A phenylalanine on one of the target's loops offered an aromatic ring around which the binder's side chains gathered. The target was Leucine-rich repeat-containing protein 1 from Trichoplax sp. H2, possibly just one domain of it, and the starting design was a helical minibinder of 87 residues.

Target sequence: GPLGSTIITSLQRKEGHSLGFSITGGFKQADGQYSGIYISKIAKDSIAAVDGKLSAGDILLKINDESMTNVPHSRAVQMLRSEGKIITIVASRQQ

Starting binder: SERERRVVIIMAVELYRQLNREELKKLKKLVKKARKGNKKDKKKARKYILELFNKYGGVLFDSEENAREWLDDIIIELDIVIKILKR

A model of the two together, with the target as the first chain:
């Protein structure tokens, strides 16, 4: 969109390995809404690093078919730990 | 990286704005001591900051070392935010 780029990528899970990105955010606001969930760090040599499409600073928009806008942080963690070999991430990258 | 630092700044500001009066008072004290201080002071600040993040939002770290480094960066940015935003 006009405020940033959309990143779409699918990562294949490996048994015993994390995907390799850290997330922060999902603060509950005074109006009952939740703030954005950011990728805070990409671990070196991780699945996410090898894929190469996600970066620190990206804002999560979707995990698989679930929206990550206006959700608590725990929902994002739940989705990142869900079953399935493939996880699809949609993120927004600001300049 | 520059993008990593941007996230740290955003999260420090976001957390700071969430705090009630008692939490802000305690955070200011711990951050001030951590910036002057030894490993024990930094550890106390990291622990409290992590508790606050878990209360108001959340964090998921890929490793304990990354968590410690990120929280140390948060301490630096909170020290700045406290001085600038003056609640």
């Amino acid at each position: 969109g006009p405020l940033g780029s959309t990143i779409i990528t699918s990562l294949q899970r490996k048994e015993g390995h994390s995907l390799g990105f850290s997330i922060t955010g999902g603060f509950k606001q005074a109006d009952g809404q939740y703030s954005g969930i950011y990728i805070s760090k990409i671990a070196k040599d991780s699945i996410a690093a090898v894929d190469g499409k996600l970066s620190a600073g990206d804002i999560l928009l979707k995990i698989n078919d679930e929206s990550m806008t206006n959700v608590p942080h725990s929902r994002a963690v739940q989705m990142l730990r869900s079953e399935g070999k493939i996880i699809t991430i949609v993120a927004s990258r600001q300049q | 990286s520059e993008r990593e630092r941007r996230v740290v700044i955003i999260m420090a500001v976001e957390l700071y704005r969430q705090l009630n009066r008692e939490e802000l008072k305690k955070l200011k004290k711990l951050v001030k001591k951590a910036r002057k201080g030894n490993k024990k002071d930094k550890k106390k600040a990291r622990k409290y900051i992590l508790e606050l993040f878990n209360k108001y939002g959340g964090v998921l770290f890929d490793s304990e070392e990354n968590a410690r480094e990120w929280l140390d960066d948060i301490i630096i940015e909170l020290d700045i935010v406290i001085k600038i935003l003056k609640r």

All structures and effects here were computed, not measured, with each effect judged by comparing predicted interfaces.

The ring belonged to target Phe27, which met the binder's first and third helices. A binder loop ran alongside target residues 22 to 25, hydrogen-bonding to their backbone, and the fourth helix faced target Lys41. Each variant was built on the running best and compared with it.

The first variant, p.Gly58Ser, altered a binder loop residue whose backbone hydrogen-bonded to that of target Gly25. The predicted outcome for binding was essentially no change. Serine kept the bond and reached target His73, while binder Leu60 picked up target Leu80. A small side chain apparently fitted but added little, and glycine stayed.

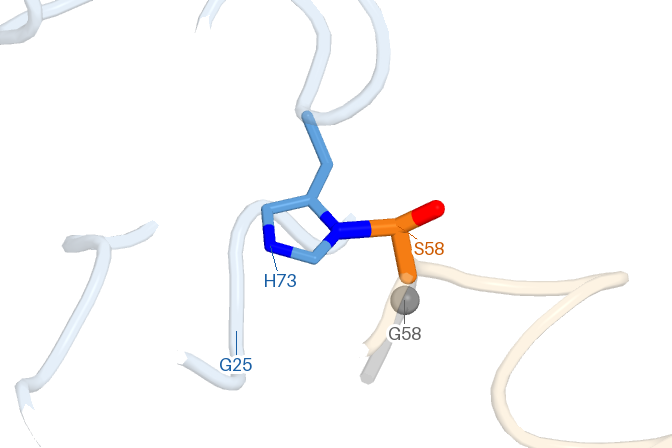
Close-up of p.Gly58Ser with target Gly25 and His73, showing the old side chain in gray, the new one in orange and target residues in blue. The close-ups each come from a single predicted structure, whose polar contacts are dashed; the description keeps to bonds found in a majority of the models.

In the third helix, p.Phe53Ile replaced a binder ring that lay against target Phe27. The model suggested that this hardly affected recognition of the target. Isoleucine only grazed Phe27, and binder Gln18 lost its contacts with target Phe27 and Lys28. Other residues around the ring may have sufficed. The substitution was not kept.

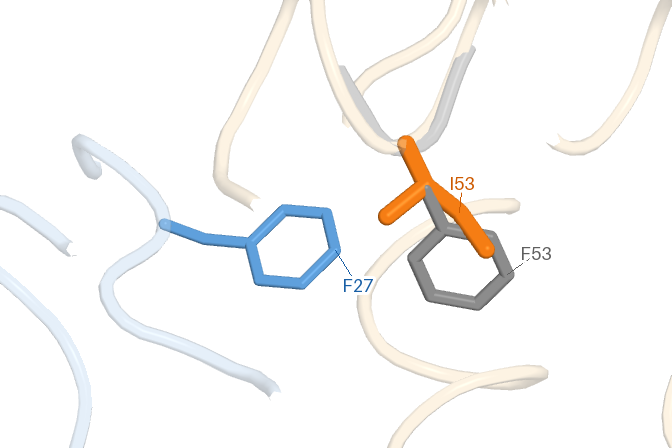
The p.Phe53Ile substitution beside target Phe27.

Binder Asn66, in the fourth helix, rested against target Lys41. With p.Asn66Asp, the binder was predicted to bind the target far more readily, and this became the running best. Aspartate touched the same lysine, with no salt bridge of its own evident. Since the two side chains are nearly the same size, the likely benefit was a negative charge near the positive lysine.

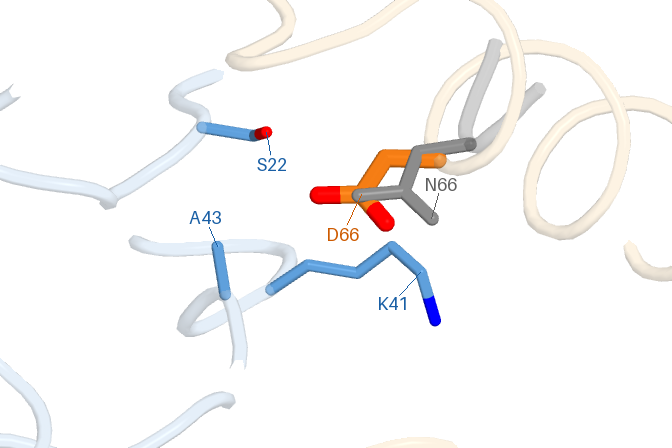
The p.Asn66Asp substitution with target Ser22, Lys41 and Ala43.

The substitution p.Glu4Gln neutralized a residue in the binder's first helix that, in the running best, formed a salt bridge with target Lys41 and touched target Ala56. According to the prediction, this made the binder much worse at holding the target. Glutamine kept only the Ala56 contact, and binder Trp70 lost touch with Lys41. Binder Asp66 now formed a salt bridge to the lysine, but that apparently could not make up for the missing charge. Glu4 stayed.

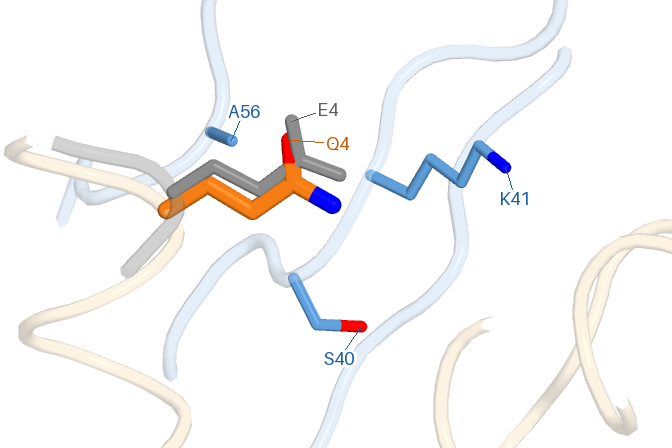
The p.Glu4Gln substitution with target Ser40, Lys41 and Ala56.

One helical turn along, p.Val7Met lengthened a binder side chain seated against target Tyr38 and Gly57. The computed outcome was a steep decline in binding. Methionine held both contacts and added target Ser40, but binder Ile10, Met11 and Gln18 lost touch with target Tyr38, Gly25 and Phe27, respectively. The longer side chain probably nudged the helix out of place, and it was discarded.

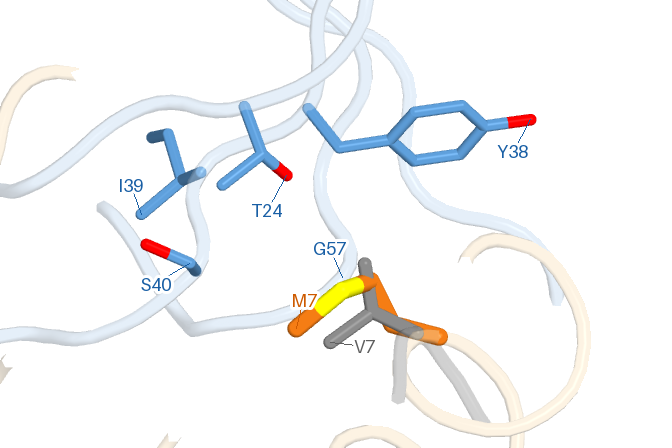
The p.Val7Met substitution among target Thr24, Tyr38, Ile39, Ser40 and Gly57.

Back in the binder loop, p.Phe61Leu changed a residue that only brushed target Ser22. The model suggested that this severely hindered recognition. Leucine brushed target Ser22 and Ser40, and binder Leu60 gained a backbone hydrogen bond to Ser22, so the contacts did not explain the loss. Perhaps the ring supported the loop from within the binder. Phe61 was retained.

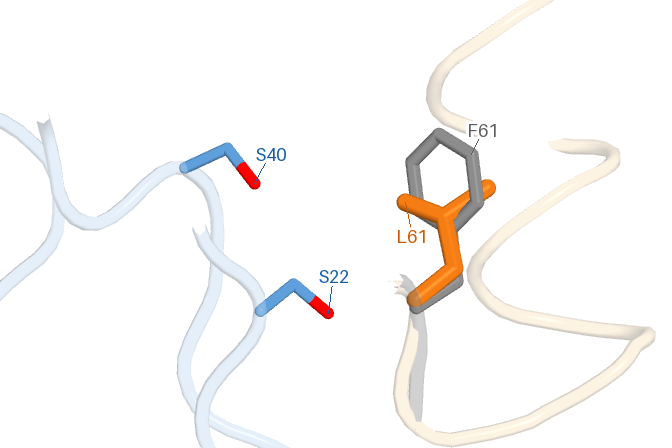
The p.Phe61Leu substitution near target Ser22 and Ser40.

Binder Leu15, in the first helix, leaned on target Phe27. Carrying p.Leu15Arg, the binder was expected to bind far less readily. No reliable arrangement of the complex emerged, so there were no new contacts to read. A long, charged side chain plausibly disrupted the nonpolar cluster around the ring, and leucine stayed.

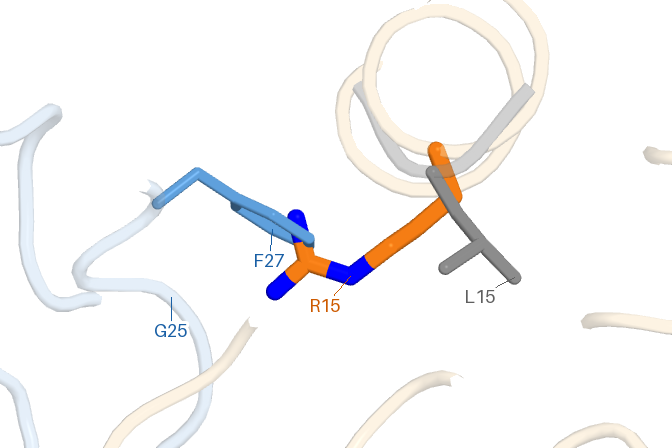
The p.Leu15Arg variant laid onto the earlier design's pose, with target Gly25 and Phe27.

The pair p.Glu4Gln/p.Phe61Thr changed both the binder glutamate that paired with target Lys41 and the ring that skimmed target Ser22. By the prediction, it left the binder much worse at holding the target, and it was dropped. The binder could not be placed with confidence. Because p.Glu4Gln had been very costly alone, this said little about threonine.

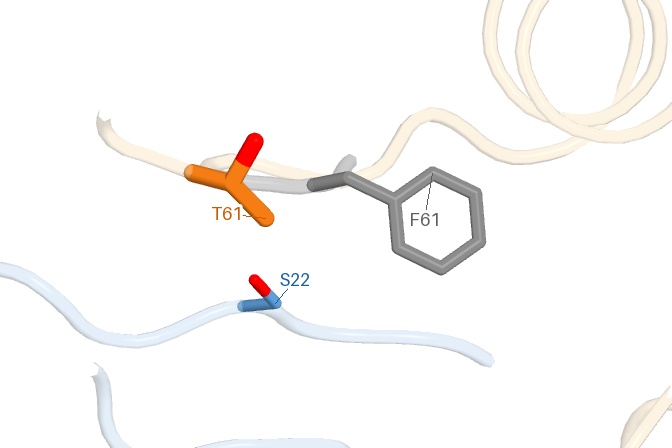
The p.Phe61Thr substitution from this pair, beside target Ser22.

The loop substitution p.Asp62Ala trimmed a binder residue that hydrogen-bonded to target Ser18, touched target Gly20 and Ala43, and made a backbone hydrogen bond to target Ser22. The predicted outcome was an improvement in binding, giving a new running best. Alanine gave up Ser18 and Ala43, kept the other contacts and gained target Phe21. Shielding a carboxylate from water is costly, and here that cost may have exceeded the worth of its hydrogen bond.

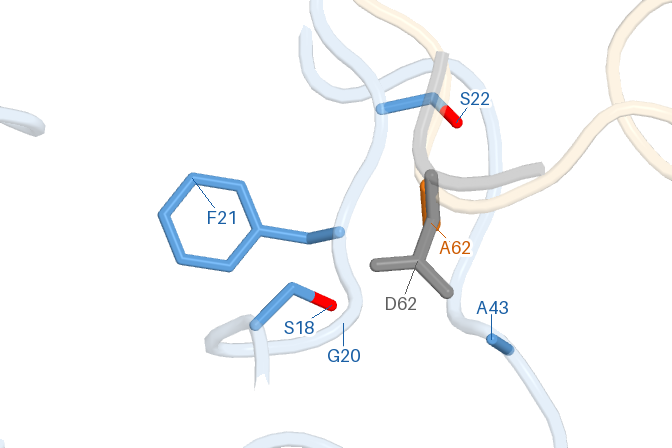
The p.Asp62Ala substitution with target Ser18, Gly20, Phe21, Ser22 and Ala43.

With p.Glu14Phe, an aromatic ring replaced a first-helix binder glutamate that lay against target Phe27. The model suggested that this hindered recognition. The new ring touched target Phe27 and Ser35, but binder Leu15 lost Phe27 and binder Gln18 lost its hydrogen bond to the backbone of target Lys28. The added bulk seemed to displace useful neighbors, so Glu14 remained.

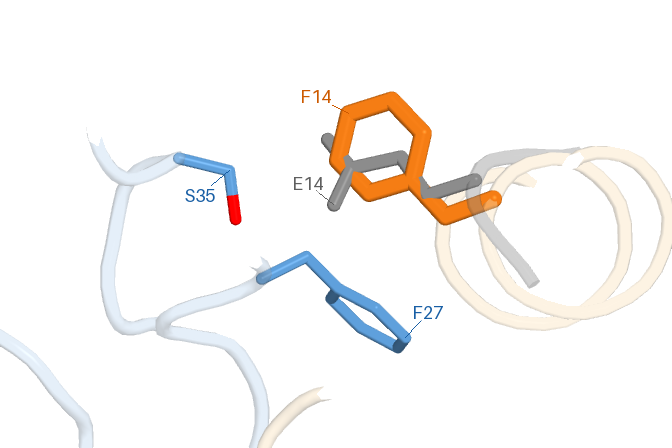
The p.Glu14Phe substitution with target Phe27 and Ser35.

Binder Leu60 paired its backbone with that of target Ile23, and its side chain nestled against target Ile23 and Val77. Given p.Leu60Ser, the binder was predicted to bind about as before. Serine preserved the backbone bond and traded the nonpolar contacts for a hydrogen bond to target His73. Either the trade was even or the backbone mattered most. The running best stood.

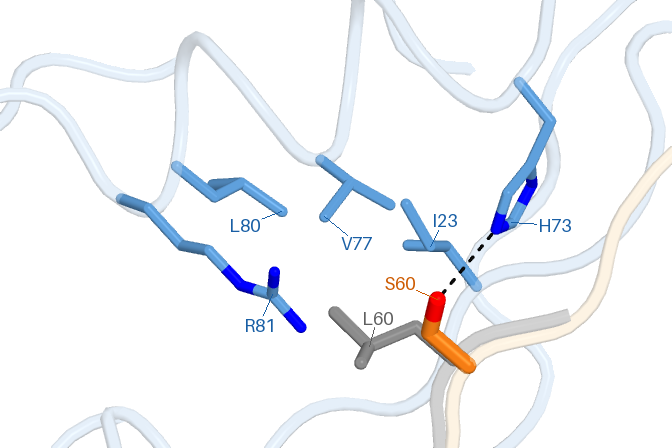
The p.Leu60Ser substitution with target Ile23, His73, Val77, Leu80 and Arg81.

The variant p.Gly58Thr/p.Trp70Glu altered the binder glycine bonded to target Gly25 and a fourth-helix tryptophan that covered target Thr24, Ser40 and Lys41. According to the prediction, it was far worse at holding the target, and it was set aside. No trustworthy complex was obtained. Losing the broad tryptophan ring could have been responsible, as could a branched residue in the loop, but neither substitution was tested alone.

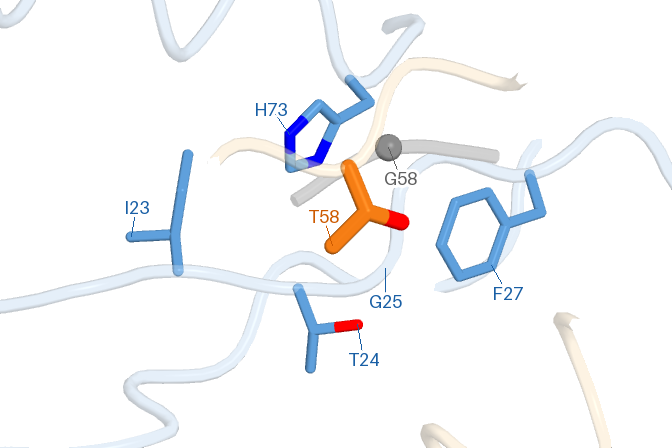
The p.Gly58Thr substitution from this pair, with target Ile23, Thr24, Gly25, Phe27 and His73.

Farther along the fourth helix, p.Ile76Val shortened a binder residue that had no consistent contact with the target. The computed outcome for binding was no appreciable change. Valine likewise made no lasting contact, as might be expected of a conservative substitution away from the interface. It was not carried forward.

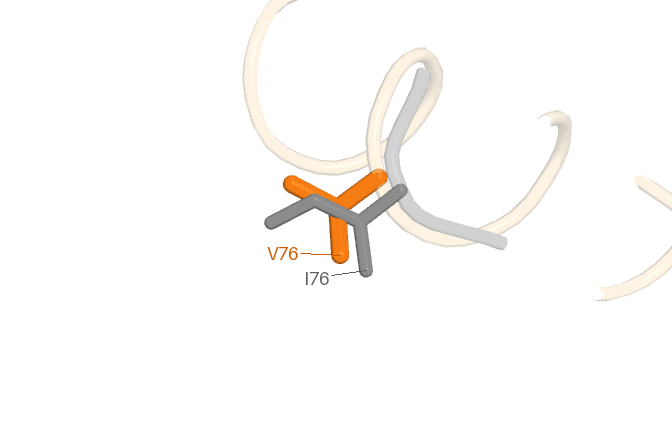
The p.Ile76Val substitution, with no target residue close enough to be drawn.

The substitution p.Val59Tyr enlarged a binder loop residue that sat against target Thr24. The model suggested that this greatly hindered recognition, and it offered no dependable placement of the binder. Position 59 lay between two residues that bonded to the target's backbone, so a large ring may have pried the chains apart. Valine stayed.

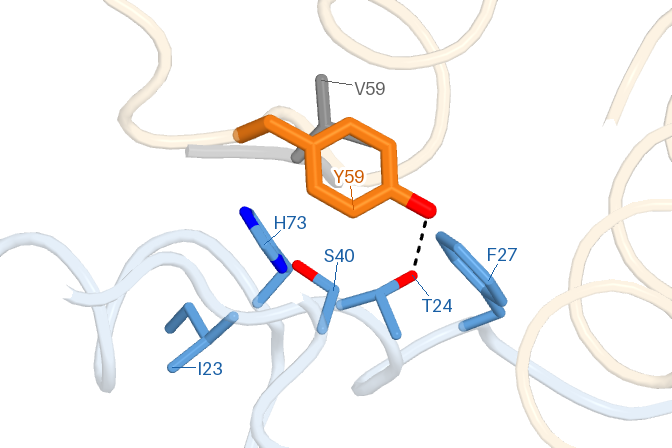
The p.Val59Tyr substitution with target Ile23, Thr24, Phe27, Ser40 and His73.

The adjacent substitutions p.Leu60Val/p.Phe61Met replaced the binder leucine touching target Ile23 and Val77 and the ring at the fringe of target Ser22. The binder was then expected to bind far less readily, and neither was kept. Valine retained the backbone bond to Ile23 but shifted its side-chain contact to target His73, while methionine settled against Ser22. Binder Val59 gained a backbone hydrogen bond to His73, but binder Glu4 lost its salt bridge to target Lys41, and binder Ala62 lost target Phe21. The earlier result with p.Phe61Leu cast suspicion on removing the ring, though this pair could not isolate the cause.

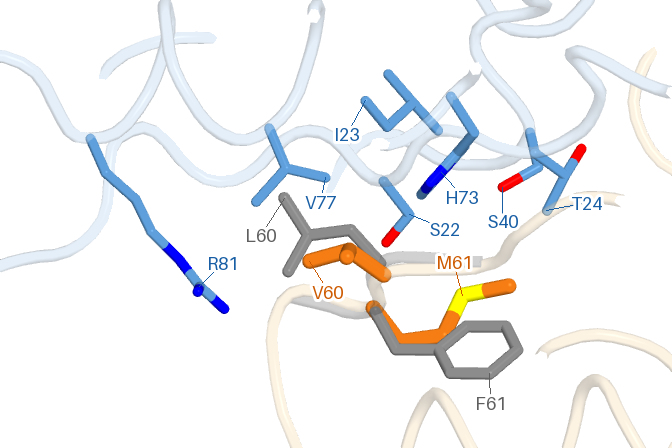
The p.Leu60Val/p.Phe61Met pair with target Ser22, Ile23, Thr24, Ser40, His73, Val77 and Arg81.

In p.Leu60Tyr, the same binder leucine, lying against target Ile23 and Val77, became aromatic. By the prediction, the binder was no better or worse at holding the target. Tyrosine reproduced leucine's contacts, and binder Tyr56 gained a backbone hydrogen bond with target Lys28. Serine and tyrosine had both preserved the backbone pairing with Ile23, which suggested considerable freedom for the side chain. Leucine was retained.

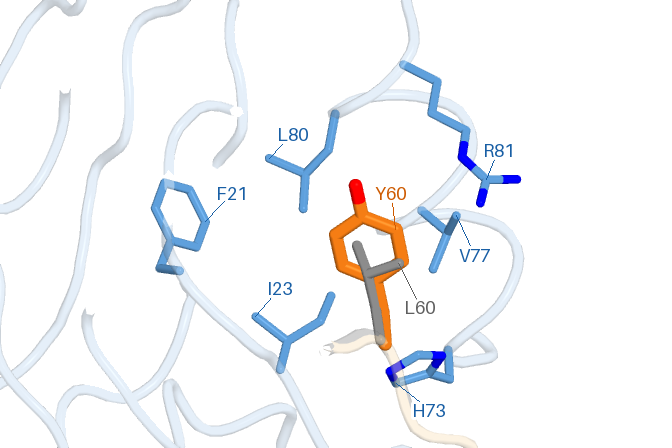
The p.Leu60Tyr substitution with target Phe21, Ile23, His73, Val77, Leu80 and Arg81.

The substitution p.Ala62Val added bulk to the binder residue that touched target Gly20 and Phe21 and bonded through its backbone to target Ser22. The predicted outcome for binding was little or no change. Valine kept these contacts and reached target Ala43. The salt bridge to target Lys41 passed from binder Glu4 to Asp66, and at target Thr24 a backbone hydrogen bond from binder Gly58 replaced the contact with binder Val59. Either small nonpolar residue seemed to suit position 62, and alanine stayed.

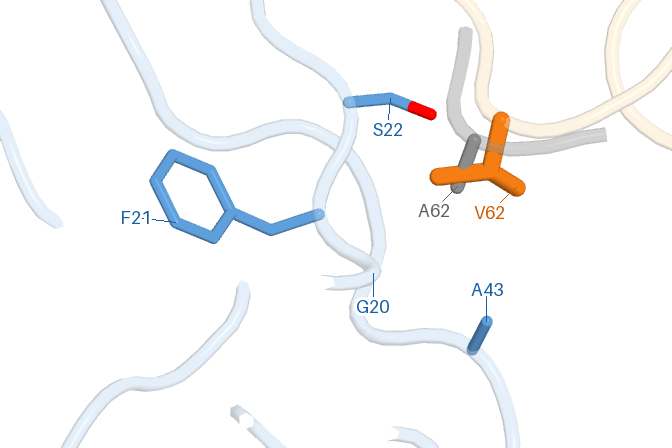
The p.Ala62Val substitution with target Gly20, Phe21, Ser22 and Ala43.

The variant p.Gln18His/p.Gly57Ala changed two binder residues near target Phe27. Gln18 touched that ring and hydrogen-bonded to the backbone of target Lys28, whereas binder Gly57 only skirted target Gly25, Gly26, Phe27 and His73. The model suggested that the pair enhanced recognition, and it became the running best. Histidine kept both of glutamine's interactions, and alanine made firmer contact with target Gly25 and Phe27. The methyl group may have filled a gap, or histidine may have suited the neighboring ring, but the credit could not be divided.

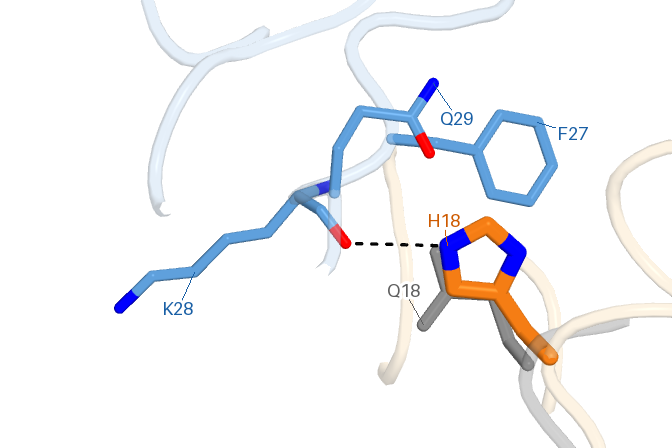
The p.Gln18His substitution from this pair, with target Phe27, Lys28 and Gln29.

The best design overall was therefore p.Gln18His/p.Gly57Ala/p.Asp62Ala/p.Asn66Asp. Its interface was modelled with confidence, and its predicted binding was far better than that of the starting design.

Final binder: SERERRVVIIMAVELYRHLNREELKKLKKLVKKARKGNKKDKKKARKYILELFNKYAGVLFASEEDAREWLDDIIIELDIVIKILKR

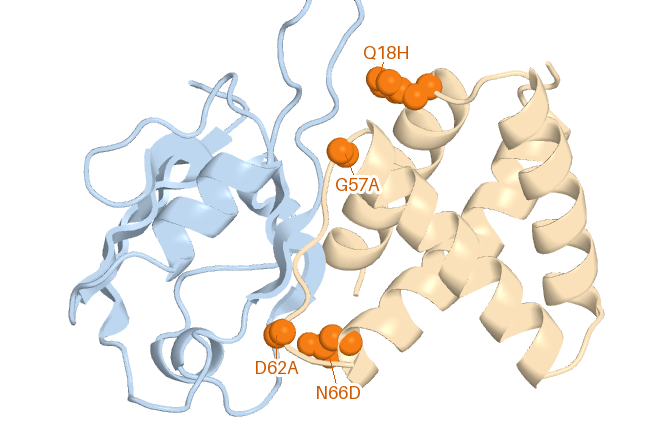
The whole final complex, with the target in pale blue, the binder in pale orange and side chains that differ from the start as orange spheres.

For this target, the predictions favored negative charge around target Lys41, supplied by binder Glu4, Asp66 and Glu69, with Trp70 lying alongside. Around target Phe27 they favored a snug, largely nonpolar cluster that included binder Leu15, with His18 and Ala57 as a pair, although position 53 accepted isoleucine. Against target Tyr38, compact valine was preferred to methionine at binder position 7.

Along target residues 22 to 25, the predictions favored a binder loop with intact backbone hydrogen bonds: glycine or serine at 58, valine at 59, phenylalanine at 61 despite its scant target contact, and a small nonpolar residue at 62. Position 60 accepted leucine, serine or tyrosine. The changes to avoid, by these predictions, were neutralizing Glu4, placing arginine at 15 or aspartate at 62, replacing Phe61, and adding bulk at 7, 14 or 59, where a larger side chain seemed to disturb more than it contributed.